# Side-chain substitutions in a nanobody directed at a DUF2642 protein

The target was a DUF2642 domain-containing protein from Paenibacillaceae, with the sequence: MKTSAEIDLLQLKMAVTLQHEVVVKLFTGDMMTGIPKWNKNPKGVQIRTVEGAVWVLLEEIEHVTRIIPFKS

The starting nanobody (VHH), numbered sequentially along its chain, was: EVQLVESGGGLVQPGRSLTLSCAASGFTFSISDMGWYRQAPGKQRELVAAIIDRYIYYADSVKGRFTISRDNAKNSIYLQMNSLRPEDTALYYCAAISFEGLSFDEYWGQGTQVTVSS

The predicted pose of the binder on its target:
């Protein structure tokens, strides 16, 4: 059985590999949209938004929604 | 030491088939994401097929012709390439992402050349 954190990690894995955008909601209530890249220090993701890169720890993430384009 | 060793490339005529293999060692294979990428001369590297957790992805240009598979007992992934076309000509790379400790560790093979020409 997958937990919510495991489901969010899967969405990030798919988005990084497939170069899909994500909407990331933080426990603070903040939300951002962009293409994720893995970041090793601090452990997390860089969300490349239209306004710039935002560095997010995995532990700060409340929810991840992956945006799947109709045509790749 | 992590190693990814591709094999199975070659020169073939259009319409023929090839099977690429990638043997992996030095990381926990069964829980890693794996994929095949290709790079044609003068083009950017593109994802061909991937196994992400239990999900399988194919690029639109290869759907129905290529099949990725995984054999955890042999620490290997394969790419069965059928109905090959000249536009499939490229250097094909095996790649792995290990998530031990929730940090990225990307590993790449040296690549195996596939050339489809009359």
């Amino acid at each position: 059985m997958k937990t919510s954190a495991e489901i969010d990690l899967l969405q990030l894995k798919m988005a990084v590999t497939l170069q899909h955008e994500v909407v990331v909601k933080l426990f603070t209530g903040d939300m951002m949209t962009g293409i994720p890249k893995w970041n090793k220090n601090p452990k997390g993701v860089q969300i490349r938004t239209v306004e710039g890169a935002v560095w997010v720890l995995l532990e700060e993430i409340e929810h991840v929604t992956r945006i799947i384009p109709f045509k790749s | 030491e992590v190693q990814l060793v591709e094999s199975g490339g070659g020169l073939v005529q259009p319409g023929r088939s090839l099977t690429l293999s990638c043997a992996a060692s030095g990381f926990t294979f069964s829980i890693s994401d794996m994929g095949w990428y290709r790079q044609a001369p003068g083009k950017q590297r593109e994802l061909v097929a991937a196994i992400i957790d239990r999900y399988i992805y194919y690029a639109d240009s290869v759907k129905g012709r290529f099949t990725i598979s995984r054999d955890n007992a042999k620490n290997s992934i394969y790419l069965q390439m059928n109905s090959l076309r000249p536009e499939d000509t490229a250097l094909y790379y095996c790649a792995a992402i290990s998530f031990e400790g929730l940090s990225f560790d990307e590993y790449w093979g040296q690549g195996t050349q596939v050339t489809v020409s009359s």

All structures and binding effects described here were computed, and none was measured.

## Binder positions 53 and 104

The first candidate changed the binder's Asp53 to Gly, and binding was expected to decrease relative to the starting design, which served as the reference. In CDR2, Asp53 had formed a salt bridge with the target's Lys2 and rested against its Leu10. Glycine has no side chain for either role, which may explain the result, although the variant could not be placed reliably on the target.

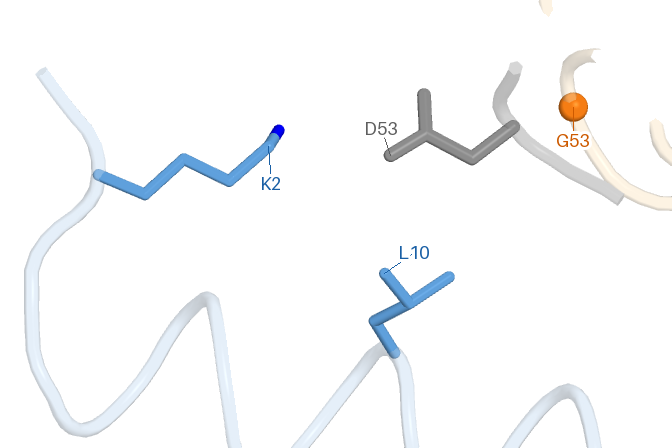
Asp53 to Gly beside the target's Lys2 and Leu10, with the old side chain in gray, the new residue in orange and target residues in blue. The close-ups each come from a single predicted structure, whose polar contacts are dashed; the text counts only contacts that most of the models share.

The substitution of Phe104 to Gly, in CDR3, was predicted to be roughly neutral for affinity, and the reference was retained. The phenylalanine had lain against the target's Trp38, Asn39 and Lys40, whereas glycine only grazed Trp38. Despite its size, the ring apparently contributed little in this arrangement.

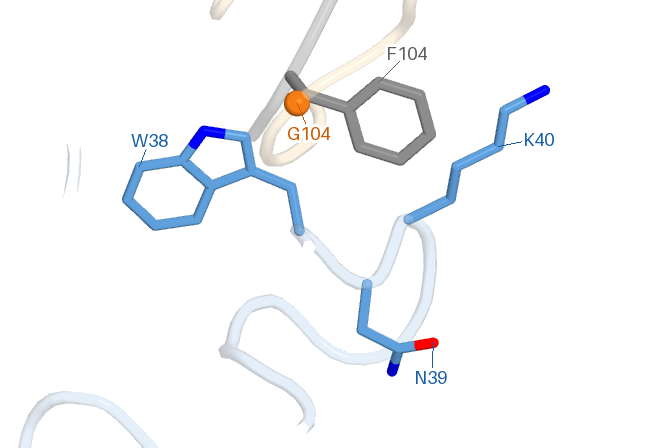
Phe104 to Gly, with the target's Trp38, Asn39 and Lys40.

Given Asp53 to Ile, the model anticipated diminished binding, and the candidate was set aside. No dependable pose emerged. Isoleucine could in principle cover the target's Leu10 but cannot pair with Lys2, suggesting that hydrophobic bulk did not replace the charge.

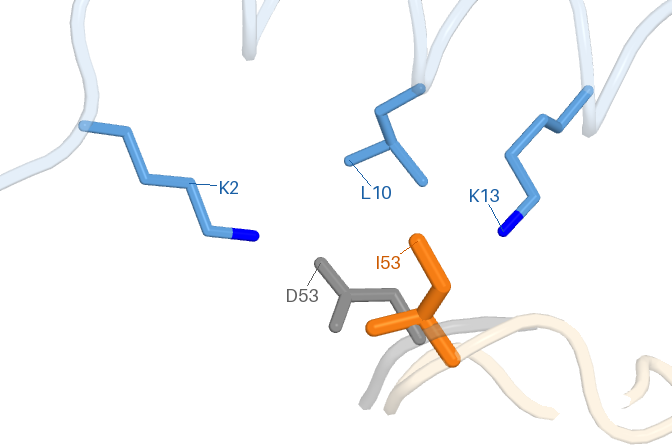
Asp53 to Ile, with the target's Lys2, Leu10 and Lys13.

Asp53 to Glu appeared to improve predicted binding, and this candidate became the reference. Glutamate preserved the salt bridge to the target's Lys2 and the contact with Leu10, while adding a salt bridge to Lys13. Its extra methylene group probably brought the same negative charge within reach of both lysines.

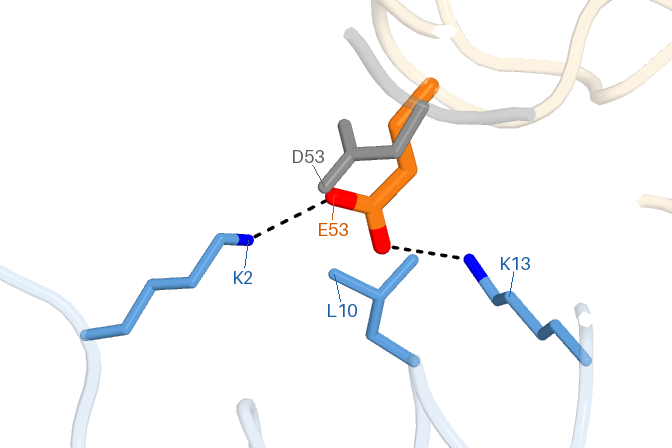
Asp53 to Glu, with the target's Lys2, Leu10 and Lys13.

## The target helix around Leu18

Once Tyr57 was changed to Met in CDR2, binding was expected to increase, and Met57 joined Glu53 in the reference. Tyrosine had contacted only the target's Leu18, whereas methionine lay along Met14, Thr17 and Leu18. A flexible, nonpolar chain may have followed this helical surface better than a rigid ring.

Other contacts shifted too and may have contributed. The binder's Ile52 left Met14, while its Phe104 exchanged contacts with the target's Lys43 and Gly44 for packing and a backbone-to-backbone hydrogen bond with Pro42.

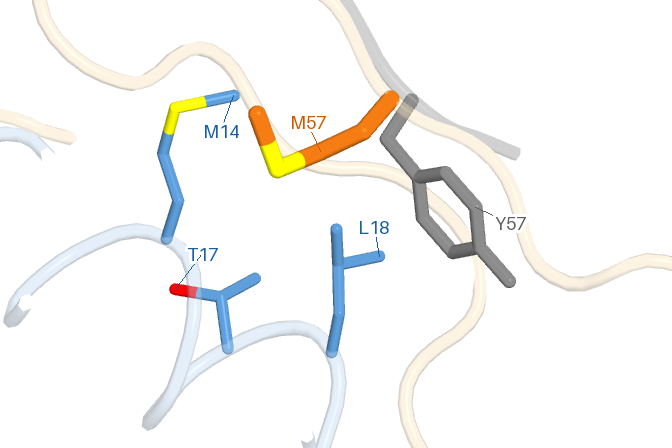
Tyr57 to Met, with the target's Met14, Thr17 and Leu18.

## CDR3 and the target's Trp38

The Phe104 to Arg substitution enhanced the computed affinity and was carried forward with Glu53 and Met57. Like phenylalanine, arginine lay against the target's Trp38 and Pro42 and shared a main-chain hydrogen bond with Pro42. It gave up contact with Leu58 but gained a hydrogen bond to the backbone of Asn39, while the binder's Glu53 settled against the target's Lys13. Arginine plausibly suited this loop because its aliphatic stem can pack while its polar tip donates hydrogen bonds.

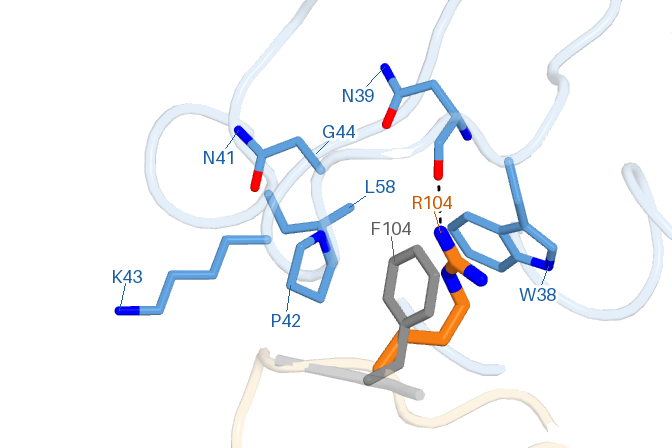
Phe104 to Arg, with target residues including Trp38, Asn39, Pro42 and Leu58.

Given Phe99 to Val in CDR3, the model expected greatly diminished binding, so the reference stood. Phe99 had spanned the target's helical Leu9 and Lys13 and its loop residue Trp38. A short, branched valine probably could not bridge these surfaces, though the variant's binding geometry remained uncertain.

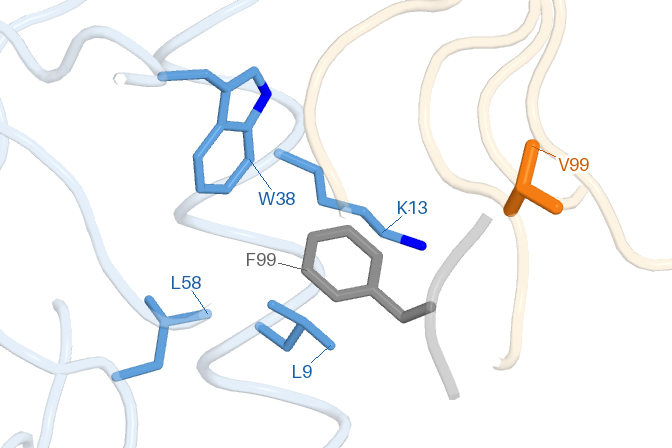
Phe99 to Val, overlaid on the reference pose, with the target's Leu9, Lys13, Trp38 and Leu58.

## Around the target's Lys13

Asp33 to Glu, in CDR1, appeared to impair modelled binding severely and was not kept. Aspartate had sat against the target's Lys13 and formed a salt bridge with it. Glutamate made only marginal contact, and the binder's Glu53 also lost its packing against that lysine. Because the charge was unchanged, length was the likely cause: the extension that had helped at position 53 seemed not to fit here.

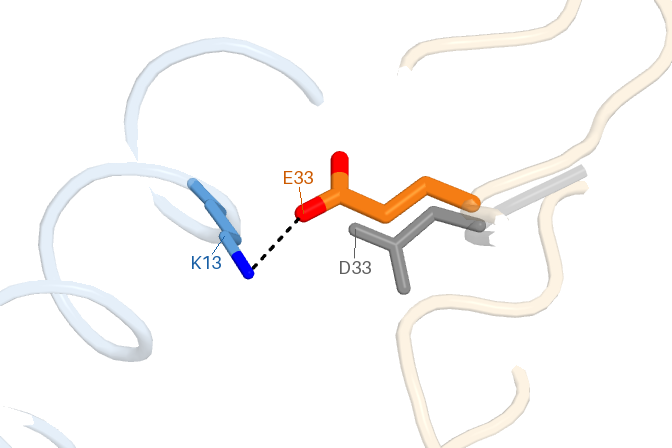
Asp33 to Glu, with the target's Lys13.

With Glu53 changed to Leu, binding was expected to fall far below that of the reference, which was retained. The salt bridges to the target's Lys2 and Lys13 and the packing against Leu10 and Lys13 gave way to a glancing contact with Lys2. The binder's Ile52 gained contact with the target's Thr17, evidently without compensating. Together with the glycine and isoleucine results, this pointed to a need for negative charge at position 53.

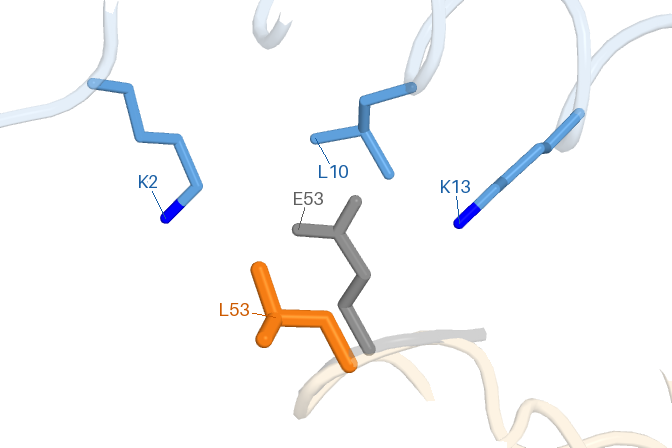
Glu53 to Leu, with the target's Lys2, Leu10 and Lys13.

## The target loop from Trp38 to Lys43

Substituting Arg104 to Val reduced the predicted affinity, and arginine was kept. Valine still met the target's Trp38, but it contacted Lys43 instead of Pro42, moved its main-chain hydrogen bond from Pro42 to Lys40 and lacked the bond to Asn39.

The neighbouring CDR3 residues rearranged as well. The backbones of Phe99 and Gly101 gained hydrogen bonds to the target's Lys43, Ser103 moved from that lysine to Lys40, and Leu102 left the target's Leu58 and Glu59. This alternative seating of the loop seemed less favorable despite its new bonds.

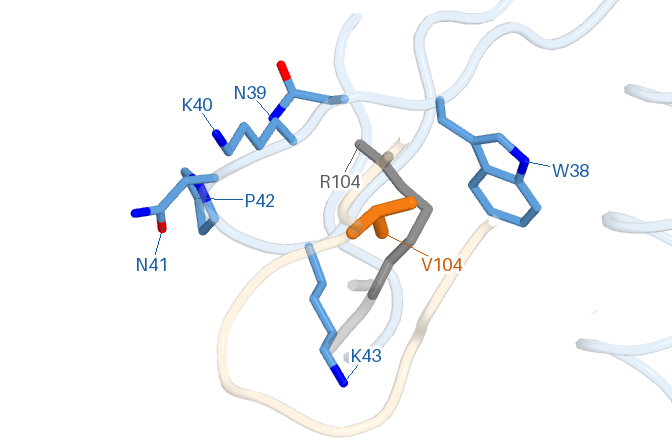
Arg104 to Val, with the target loop from Trp38 to Lys43.

Given Arg104 to Ile, the model expected weaker binding, and the reference was unchanged. Isoleucine reproduced the valine pattern, meeting the target's Trp38 and Lys43 and bonding through its backbone to Lys40. The same CDR3 shifts followed, including the loss of the binder's Leu102 contacts. A somewhat larger hydrophobic group thus appeared unable to replace arginine's reach and polar tip.

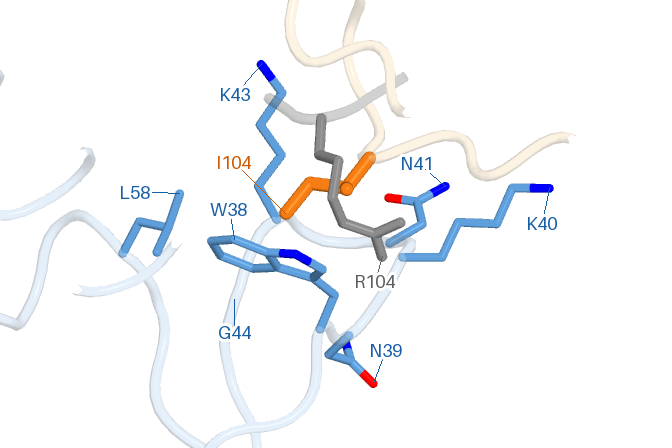
Arg104 to Ile, with target residues including Trp38, Asn39, Lys40 and Lys43.

Ile97 to Lys, in CDR3, appeared to weaken computed binding sharply and was discarded. Both side chains only brushed the target's Trp38, so direct contacts did not explain the decline. The binder's Glu53 did lose its packing against the target's Lys13, and an added positive charge may have been unfavorable opposite this lysine-rich surface.

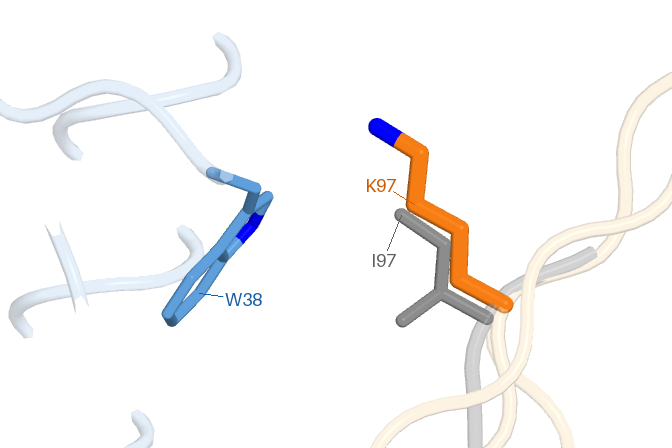
Ile97 to Lys, with the target's Trp38.

## Binder position 33 and the stretch from 102 to 104

Once Asp33 was changed to Tyr, binding was expected to decrease greatly, and the reference stayed in place. The model found no convincing placement for the variant. Tyrosine removed the charge that had paired with the target's Lys13, and its large ring may also have crowded the site.

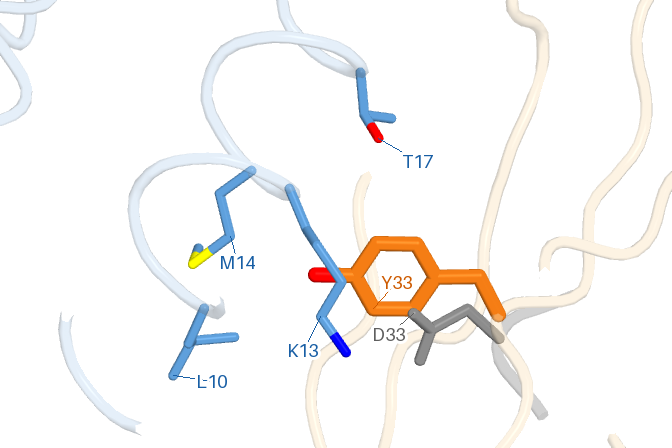
Asp33 to Tyr, overlaid on the reference pose, with the target's Leu10, Lys13, Met14 and Thr17.

The Ser103 to Ile substitution in CDR3 left predicted affinity about level and was not adopted. Serine and isoleucine each rested against the target's Lys43. That such different side chains behaved alike suggested a fairly tolerant position.

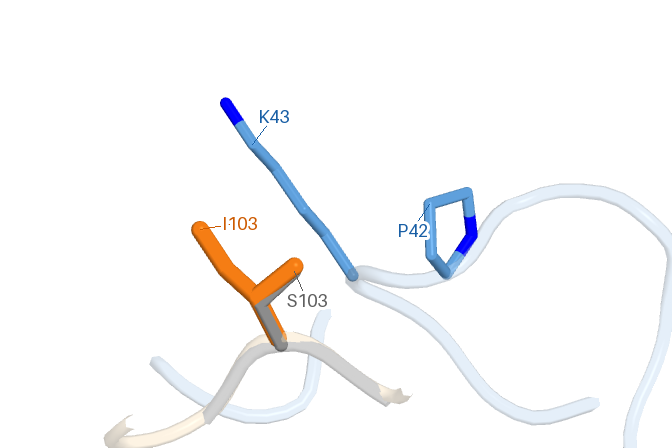
Ser103 to Ile, with the target's Pro42 and Lys43.

For Asp33 to Ser, the model expected much weaker binding, and aspartate was kept. Serine lost the salt bridge to the target's Lys13 and made no persistent contact of its own. The binder's Glu53 stopped packing against Lys13, while its Ile52 gained contact with the target's Thr17. Since a small polar residue, an aromatic ring and a longer acid all fared poorly, position 33 seemed to require both the charge and the length of aspartate.

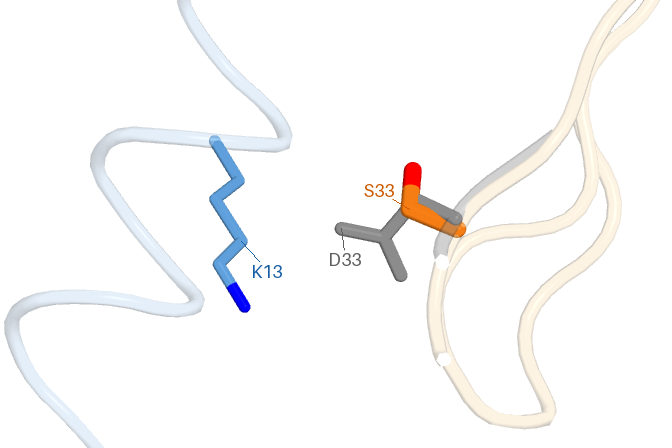
Asp33 to Ser, with the target's Lys13.

Arg104 to Asp appeared to impair predicted binding greatly and was rejected. The variant yielded no trustworthy pose, so the explanation remained tentative. Aspartate lacks the long stem that had lain against the target's Trp38 and Pro42, and its carboxylate cannot donate a hydrogen bond to the Asn39 backbone.

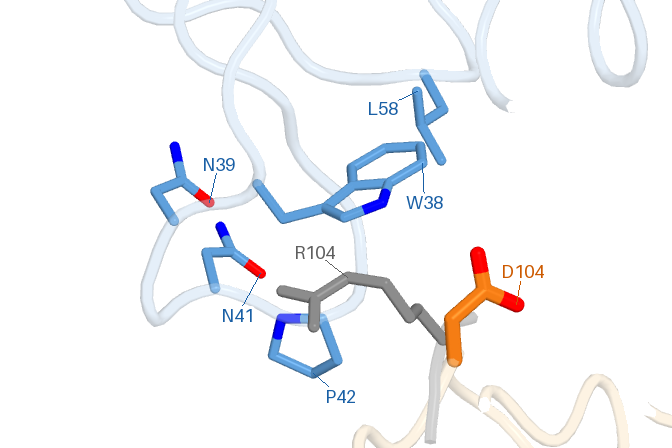
Arg104 to Asp, overlaid on the reference pose, with target residues including Trp38, Asn39 and Pro42.

When Leu102 was changed to Arg in CDR3, binding was expected to drop far below the reference, which was kept. Leucine had nestled against the target's helical Leu58 and Glu59. Arginine retained only the Glu59 contact and formed no salt bridge despite the opposite charge, suggesting that nonpolar packing against Leu58 mattered more.

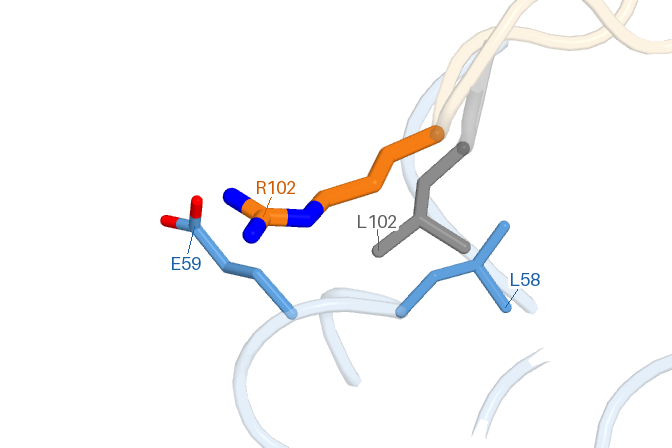
Leu102 to Arg, with the target's Leu58 and Glu59.

The Leu102 to Asp substitution strongly reduced the computed affinity and was not carried forward. Aspartate lost the target's Leu58 and Glu59 and scarcely reached Pro42. The binder's Glu53, Met57 and Phe99 also ceased to pack against the target's Lys13, Thr17 and Leu9, respectively. Repulsion from Glu59 may have contributed, but the cost of either charge at position 102 pointed to lost hydrophobic contact as the shared cause.

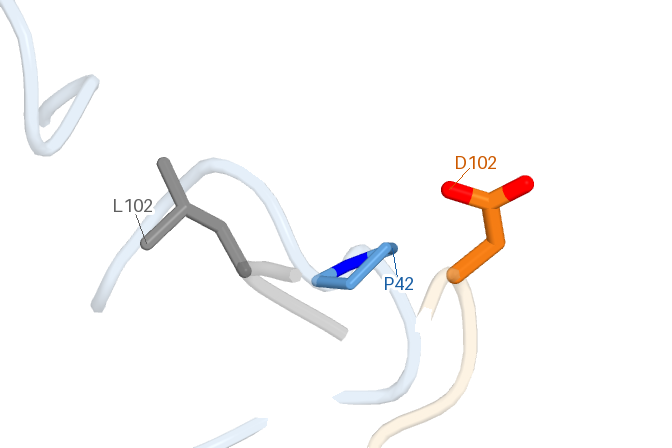
Leu102 to Asp, with the reference binder overlaid on the new pose beside the target's Pro42.

## The interface as a whole

The best design combined Asp53 to Glu, Tyr57 to Met and Phe104 to Arg. It was predicted to bind far better than the starting nanobody, and its interface was modelled with moderate confidence.

Its sequence was: EVQLVESGGGLVQPGRSLTLSCAASGFTFSISDMGWYRQAPGKQRELVAAIIERYIMYADSVKGRFTISRDNAKNSIYLQMNSLRPEDTALYYCAAISFEGLSRDEYWGQGTQVTVSS

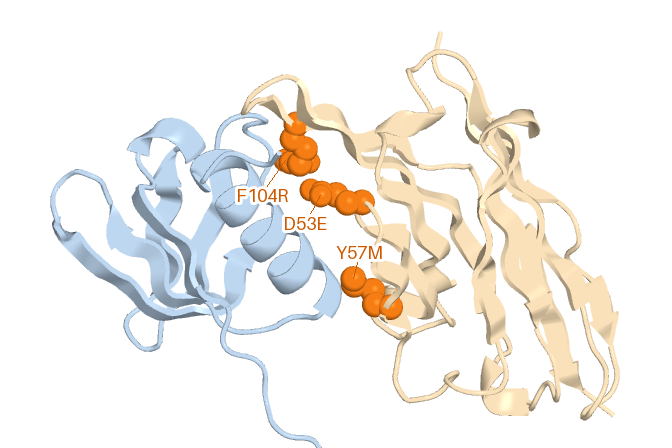
The final complex, with the target in pale blue, the binder in pale orange and the side chains of Glu53, Met57 and Arg104 as orange spheres.

The predictions favored a binder that met the target's Lys2 and Lys13 with acids of suitable length: a short aspartate at position 33 for Lys13, and a longer glutamate at 53 for both. Nonpolar contacts were best supplied by a flexible methionine at 57 along the target helix, a large phenylalanine at 99 between that helix and Trp38, and leucine at 102 against Leu58. At 104 they favored arginine, which combined packing with hydrogen bonding to the target loop, while 103 accepted serine or isoleucine. The binder's Leu47, Ile52 and Tyr55 also contacted the helix but were never varied.

The same predictions argued against removing either acid, lengthening the one at 33, shrinking Phe99 to valine, or introducing lysine at 97 or a charge at 102. They also disfavored replacing Arg104 with a branched hydrophobic residue or, especially, with aspartate.